# Side-chain substitutions in a minibinder against SarZ

The target is the HTH-type transcriptional regulator SarZ, from the Bacteroidota/Chlorobiota group.

Target sequence: MNNIFQLTTENSSGLLLLQVTNLWQREIKKILQPFDLTHPQFMILASIYWFSLKKEEITQVLLSNFTQIDPMTTSQIVRNLEKKTFIIRKEHQTDTRAKIVKMTDKGEDCIKKAIFEVEEFDKRFFAKLNGKQSDFNQILQQLLI

Starting binder sequence: SRFDDFFQSMLRRALGAAEFERIRREYAGHSEDEIQTALIRRLNAQVENRASSSPFSFFALFQ

All structures and outcomes here are computed predictions, and none has been measured.

## Round 1: L11->P

With L11->P, the binder is predicted to bind far worse. L11, in its first helix, rests against the target's W50 and F66, while the proline variant cannot be placed reliably on the target. Proline lacks leucine's reach and a backbone NH, so it probably both shrinks this hydrophobic contact and disturbs the helix.

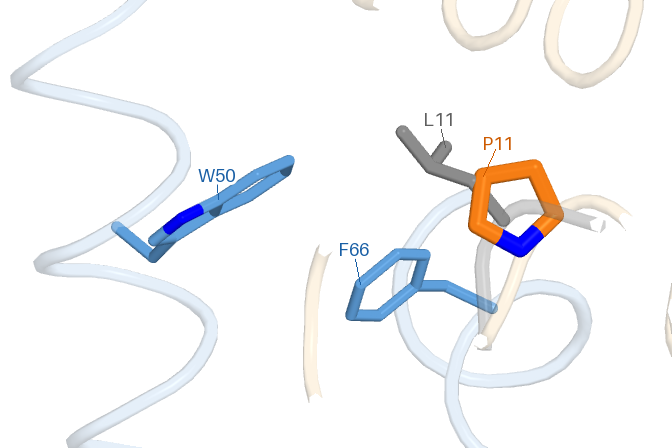
L11->P beside target W50 and F66, with the old side chain gray, the new one orange and target residues blue. Only one of the repeated predictions is pictured each time, with dashes for its possible hydrogen bonds; a bond that most other predictions lack is treated as absent in the text.

## Round 2: L61->I

Following L61->I, the complex shows essentially unchanged predicted binding. Neither side chain at this position in the binder's fourth helix keeps in touch with the target, so exchanging the isomers has little to act on. The starting design stays.

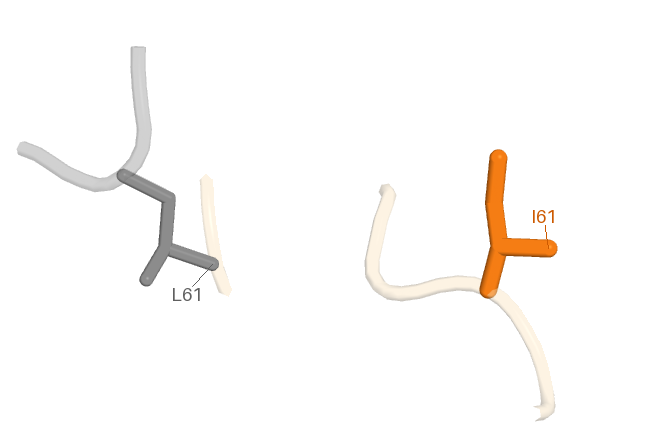
L61->I, with the old binder laid onto the new pose and no target residue near enough to draw.

## Round 3: A51->K

Computationally, the binder carrying A51->K binds comparably to the best design so far. A51, in the third helix, only grazes the target's D95 and R97. Lysine could in principle pair with that aspartate, but it finds no lasting partner and is not kept.

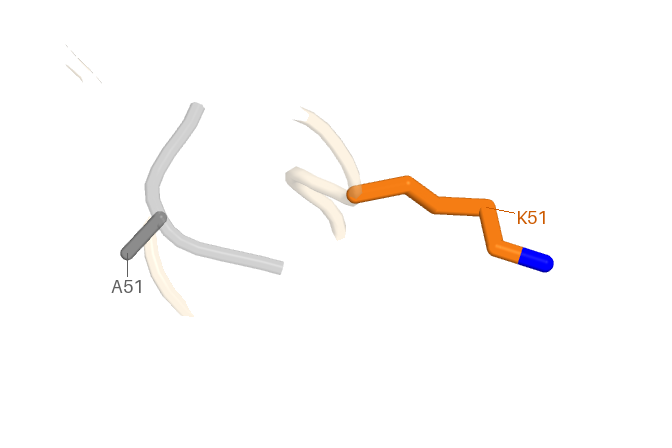
A51->K, with the old binder laid onto the new pose and no target residue within drawing range.

## Round 4: D33->E

The D33->E variant's predicted grip is no tighter or looser than before. D33, in the binder's third helix, forms a salt bridge with target K54, whereas the longer glutamate holds no consistent contact. The bridge therefore seems to contribute little, although aspartate stays.

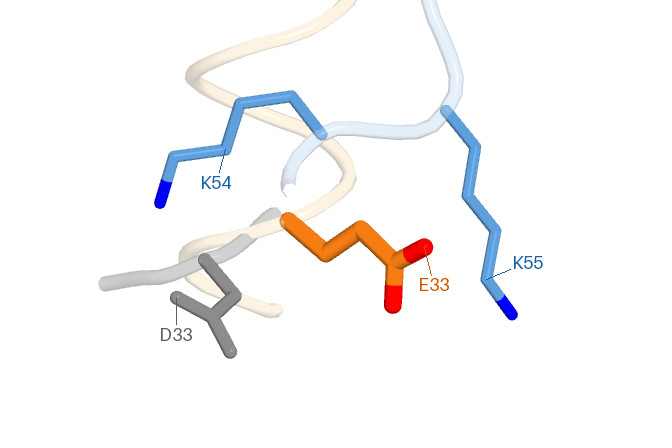
D33->E near target K54 and K55.

## Round 5: A51->Y

For A51->Y, the computed effect on binding is neutral. In place of alanine's faint contact with target D95 and R97, the ring leans on target V61, and the binder's pose shifts. A new hydrophobic contact need not bring a net gain, and alanine remains.

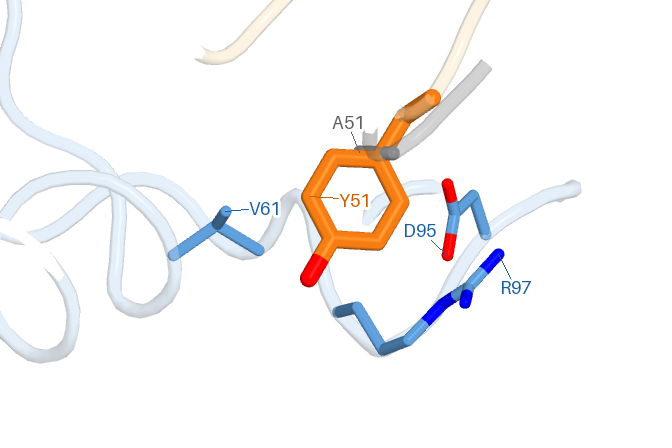
A51->Y with target V61, D95 and R97.

## Round 6: L11->T

With L11->T, the binder ends up binding worse in the model, though the drop is smaller than with proline. Leucine's fit against target W50 and F66 again gives way to an uncertain pose. Threonine is short, polar and less suited to helices. Both results suggest that this position needs a sizeable, helix-friendly hydrophobic residue.

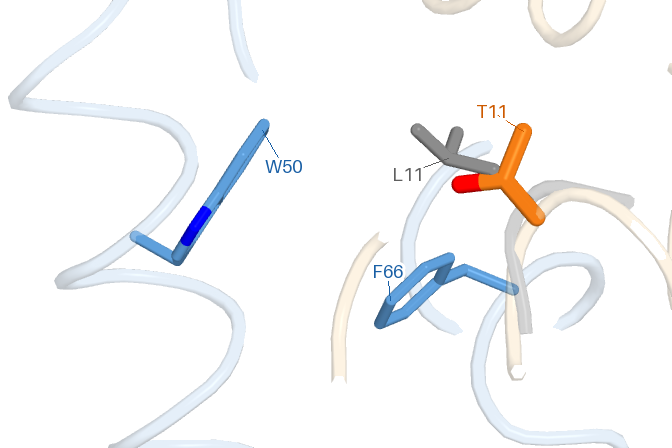
L11->T beside target W50 and F66.

## Round 7: D4->R

Following D4->R, predicted binding is impaired. D4, in the binder's first helix, hydrogen-bonds to target W50, and the arginine variant has no dependable pose. A carboxylate can accept a hydrogen bond from tryptophan's ring NH, which arginine's side chain cannot. Placing a positive charge near the start of a helix may add to the cost.

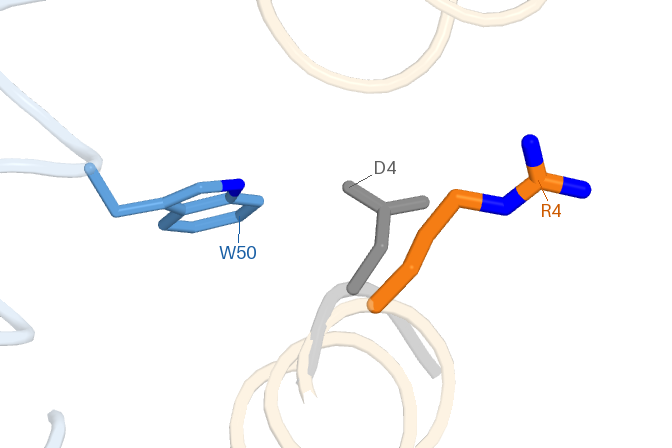
D4->R next to target W50.

## Round 8: R2->A

The binder carrying R2->A is computed to bind about as well as the best design so far, which still has the starting sequence. R2, in the first helix, lies along target K123, while alanine merely brushes target E119. Since most of the side chain can go, it appears to carry little of the interface.

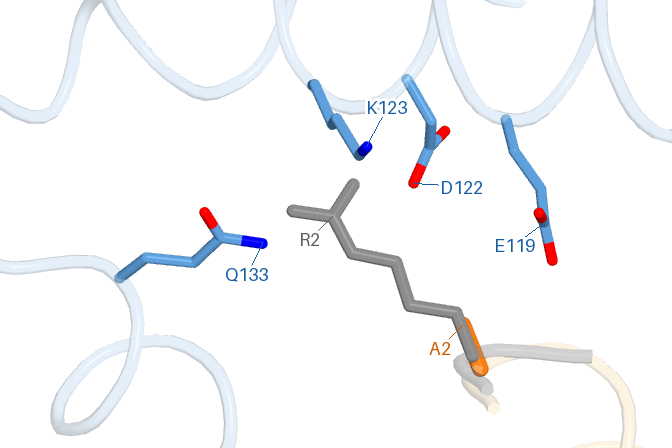
R2->A with target E119, D122, K123 and Q133.

## Round 9: M10->Y

The M10->Y variant's modelled grip is much looser. M10, in the binder's first helix, nestles against target F66 and T67. With tyrosine the pose becomes too uncertain to read contacts from. A plausible explanation is that the site suits a flexible, nonpolar chain and cannot accommodate a broad ring with a polar tip.

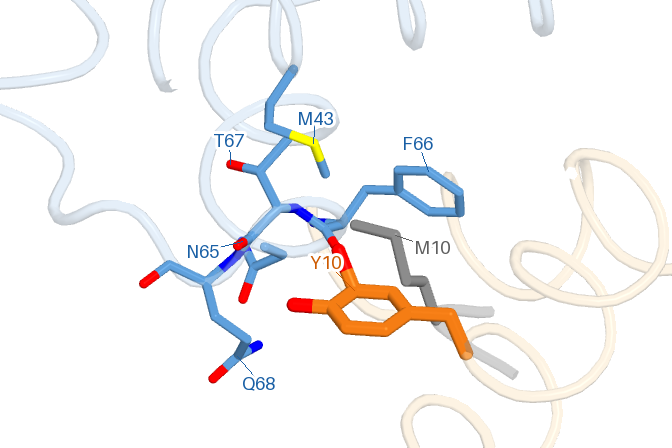
M10->Y among target M43, N65, F66, T67 and Q68.

## Round 10: T37->V

The predicted effect of T37->V on binding is favorable. T37, in the binder's third helix, only skims target K54 and E56. Valine makes fuller contact with E56, while the binder's Q36 stops lying against K54.

Valine has threonine's shape with a methyl in place of the hydroxyl, which may suit the nonpolar stem of the glutamate. With one contact traded for another, that explanation is tentative. V37 is carried forward.

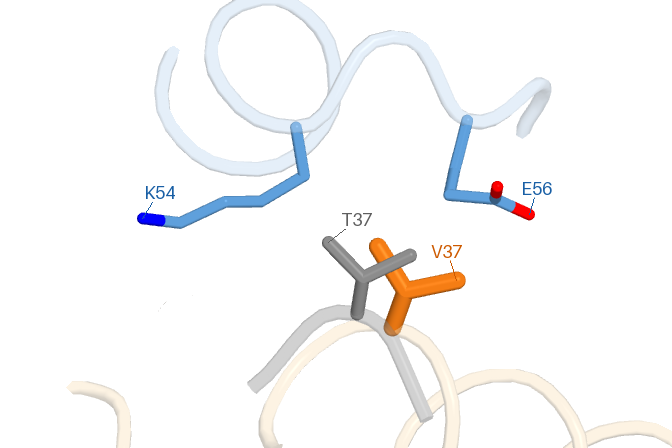
T37->V beside target K54 and E56.

## Round 11: F7->M

With F7->M, the binder is predicted to bind better. In the first helix, methionine touches the same target residues that phenylalanine did: A46, S47, W50 and F66. The binder's F3 now reaches target A46 as well, while V37 loses its contact with target E56.

The gain probably comes from fit, with a slimmer, flexible side chain letting the helix settle more closely into this largely hydrophobic pocket. M7 joins V37 in the best design so far.

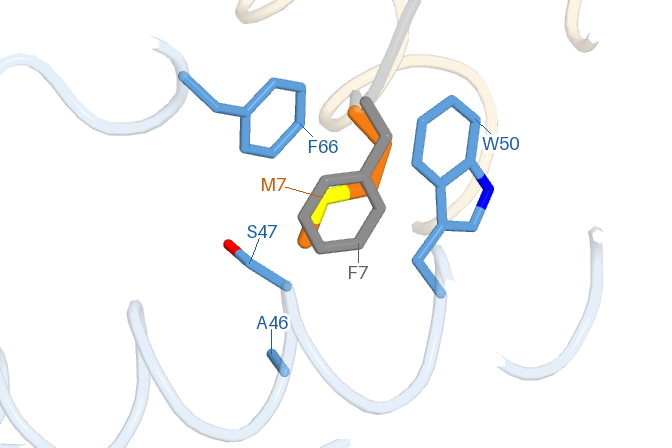
F7->M among target A46, S47, W50 and F66.

## Round 12: M10->E

Following M10->E, the complex shows severely impaired predicted binding. In the best design so far, M10 touches target M43 as well as F66 and T67, but the glutamate variant finds no reliable placement. Burying a charge against this mostly nonpolar surface is likely to be costly. Together with tyrosine, this suggests that the site demands both a slender shape and nonpolar chemistry.

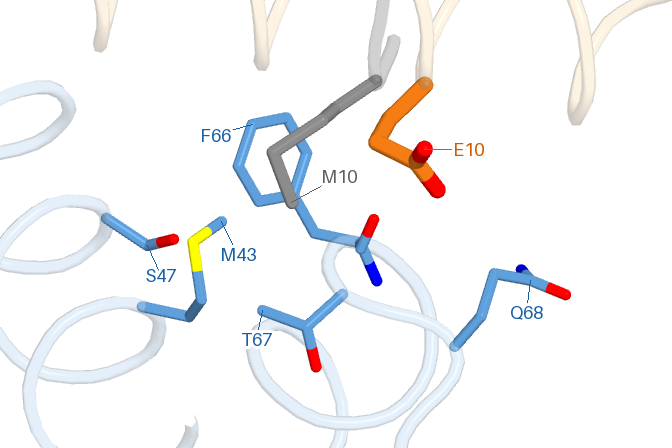
M10->E laid onto the earlier design's pose, with target M43, S47, F66, T67 and Q68.

## Round 13: A14->H

Computationally, the binder carrying A14->H binds far less well than the best design so far. A14, in the first helix, lightly touches target N65, F66 and Q68. Histidine presses against F66 and Q68 and hydrogen-bonds to the F66 backbone.

Elsewhere, however, the binder's M7 loses target S47, M10 loses target M43, and R2 loses the salt bridge it has by now formed with target D122. The larger side chain seems to gain its own contacts by levering the helix out of place.

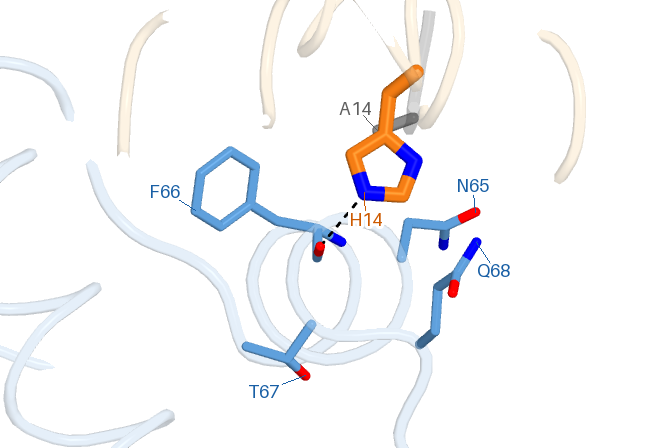
A14->H beside target N65, F66, T67 and Q68.

## Round 14: F6->Y

The F6->Y variant's expected grip is about as tight as before. F6, in the binder's first helix, sits against target M43. Tyrosine makes only a glancing contact there, while the binder's R41 comes to rest on target E56. The position appears to tolerate an added hydroxyl without benefiting from it, and F6 stays.

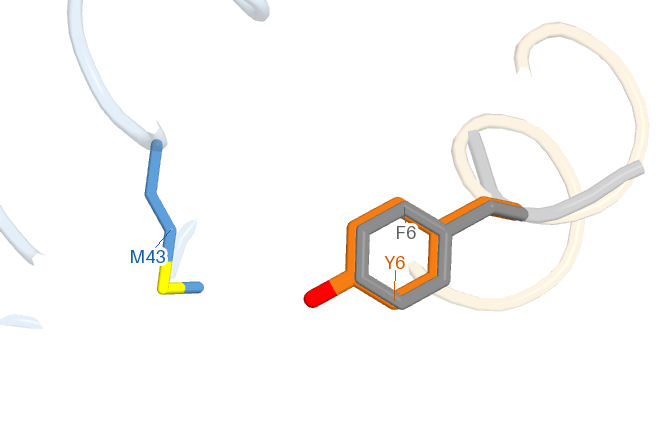
F6->Y next to target M43.

## Round 15: A14->P

For A14->P, the computed effect on binding is strongly unfavorable. Alanine's light contact with target N65, F66 and Q68 is replaced by a pose that cannot be trusted. Proline probably distorts the first helix. Taken with histidine, this points to a position that needs both small size and a regular helical backbone.

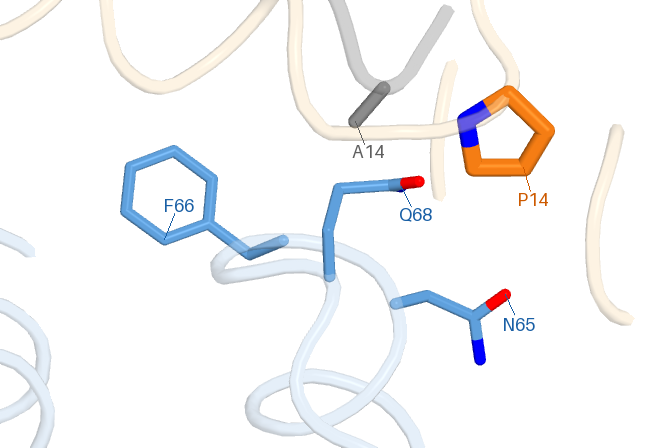
A14->P laid onto the earlier design's pose, with target N65, F66 and Q68.

## Round 16: R2->K

With R2->K, the binder ends up binding about as well as before in the model. Arginine pairs with target D122 and lies along K123, whereas lysine only grazes target E119 and K123. As with alanine, giving up arginine's contacts costs little. R2 is retained.

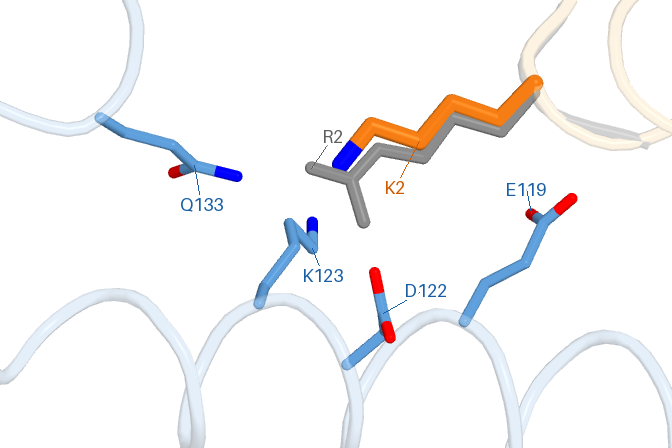
R2->K with target E119, D122, K123 and Q133.

## Round 17: M7->Y

Following M7->Y, predicted binding falls sharply. Tyrosine keeps methionine's contacts with target A46, S47, W50 and F66, and adds hydrogen bonds to the backbone of A46 and S47. The binder's R41 also gains contact with target E56. But its F3 loses target A46, and R2 loses both D122 and K123.

The order at position 7 is thus methionine, then phenylalanine, then tyrosine. Increasing bulk may push the start of the helix away from the target, at a cost that the hydrogen bonds do not repay.

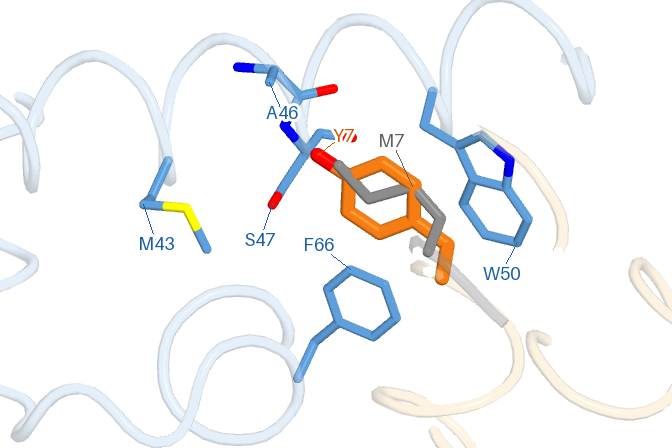
M7->Y among target M43, A46, S47, W50 and F66.

## Round 18: N44->K

The binder carrying N44->K is computed to bind more strongly than the best design so far. N44, in the third helix, hardly reaches target L62. Lysine lies against L62, forms a salt bridge with target E56 and hydrogen-bonds to the backbone of target E57. The binder's R41 also settles against E56.

Both parts of lysine seem useful here: the hydrocarbon stem covers leucine, and the charged tip reaches an acidic loop. K44 is kept.

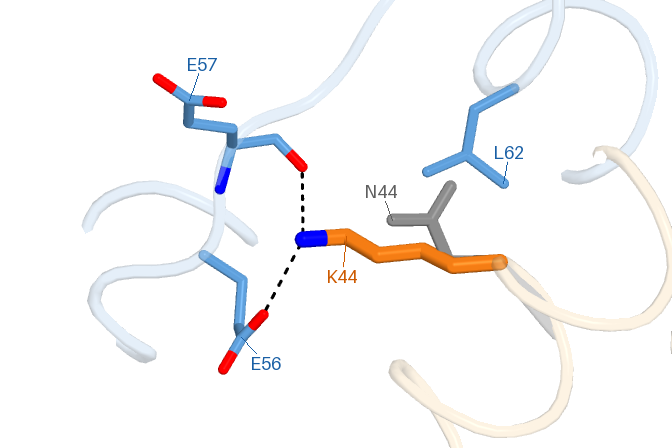
N44->K with target E56, E57 and L62.

## The resulting design

The best design overall combines T37->V, F7->M and N44->K. It is predicted to bind far better than the starting binder, with a confidently modelled interface.

Final binder sequence: SRFDDFMQSMLRRALGAAEFERIRREYAGHSEDEIQVALIRRLKAQVENRASSSPFSFFALFQ

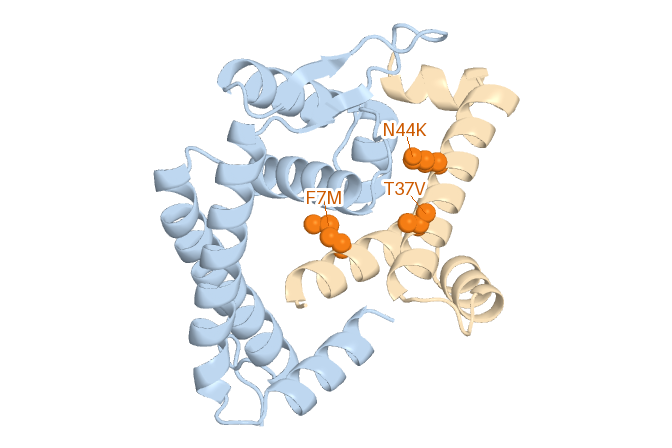
The whole final complex, with the target pale blue, the binder pale orange and side chains that differ from the start as orange spheres.

## What this target wants from a binder

The predictions favor a closely fitting first helix over the target's M43, A46, W50 and F66. On the binder, that means flexible methionines at 7 and 10, leucine at 11, a small alanine at 14 and a hydrogen-bond acceptor at 4 for target W50. The binder's F3 and F6 extend this nonpolar face.

On the third helix, the predictions favor lysine at 44, facing the target's acidic E56–E57 loop, and valine over threonine at 37. The binder's I40, L43 and V47 provide hydrophobic contact and R41 pairs with target E56, although these positions were not varied. Binder positions 2, 6, 33, 51 and 61 are indifferent to the substitutions tried.

The predictions argue against proline in the first helix, added bulk at 7, 10 or 14, a negative charge at 10, threonine at 11 and arginine at 4. A new hydrogen bond appears to be a poor bargain when it costs the first helix its close fit.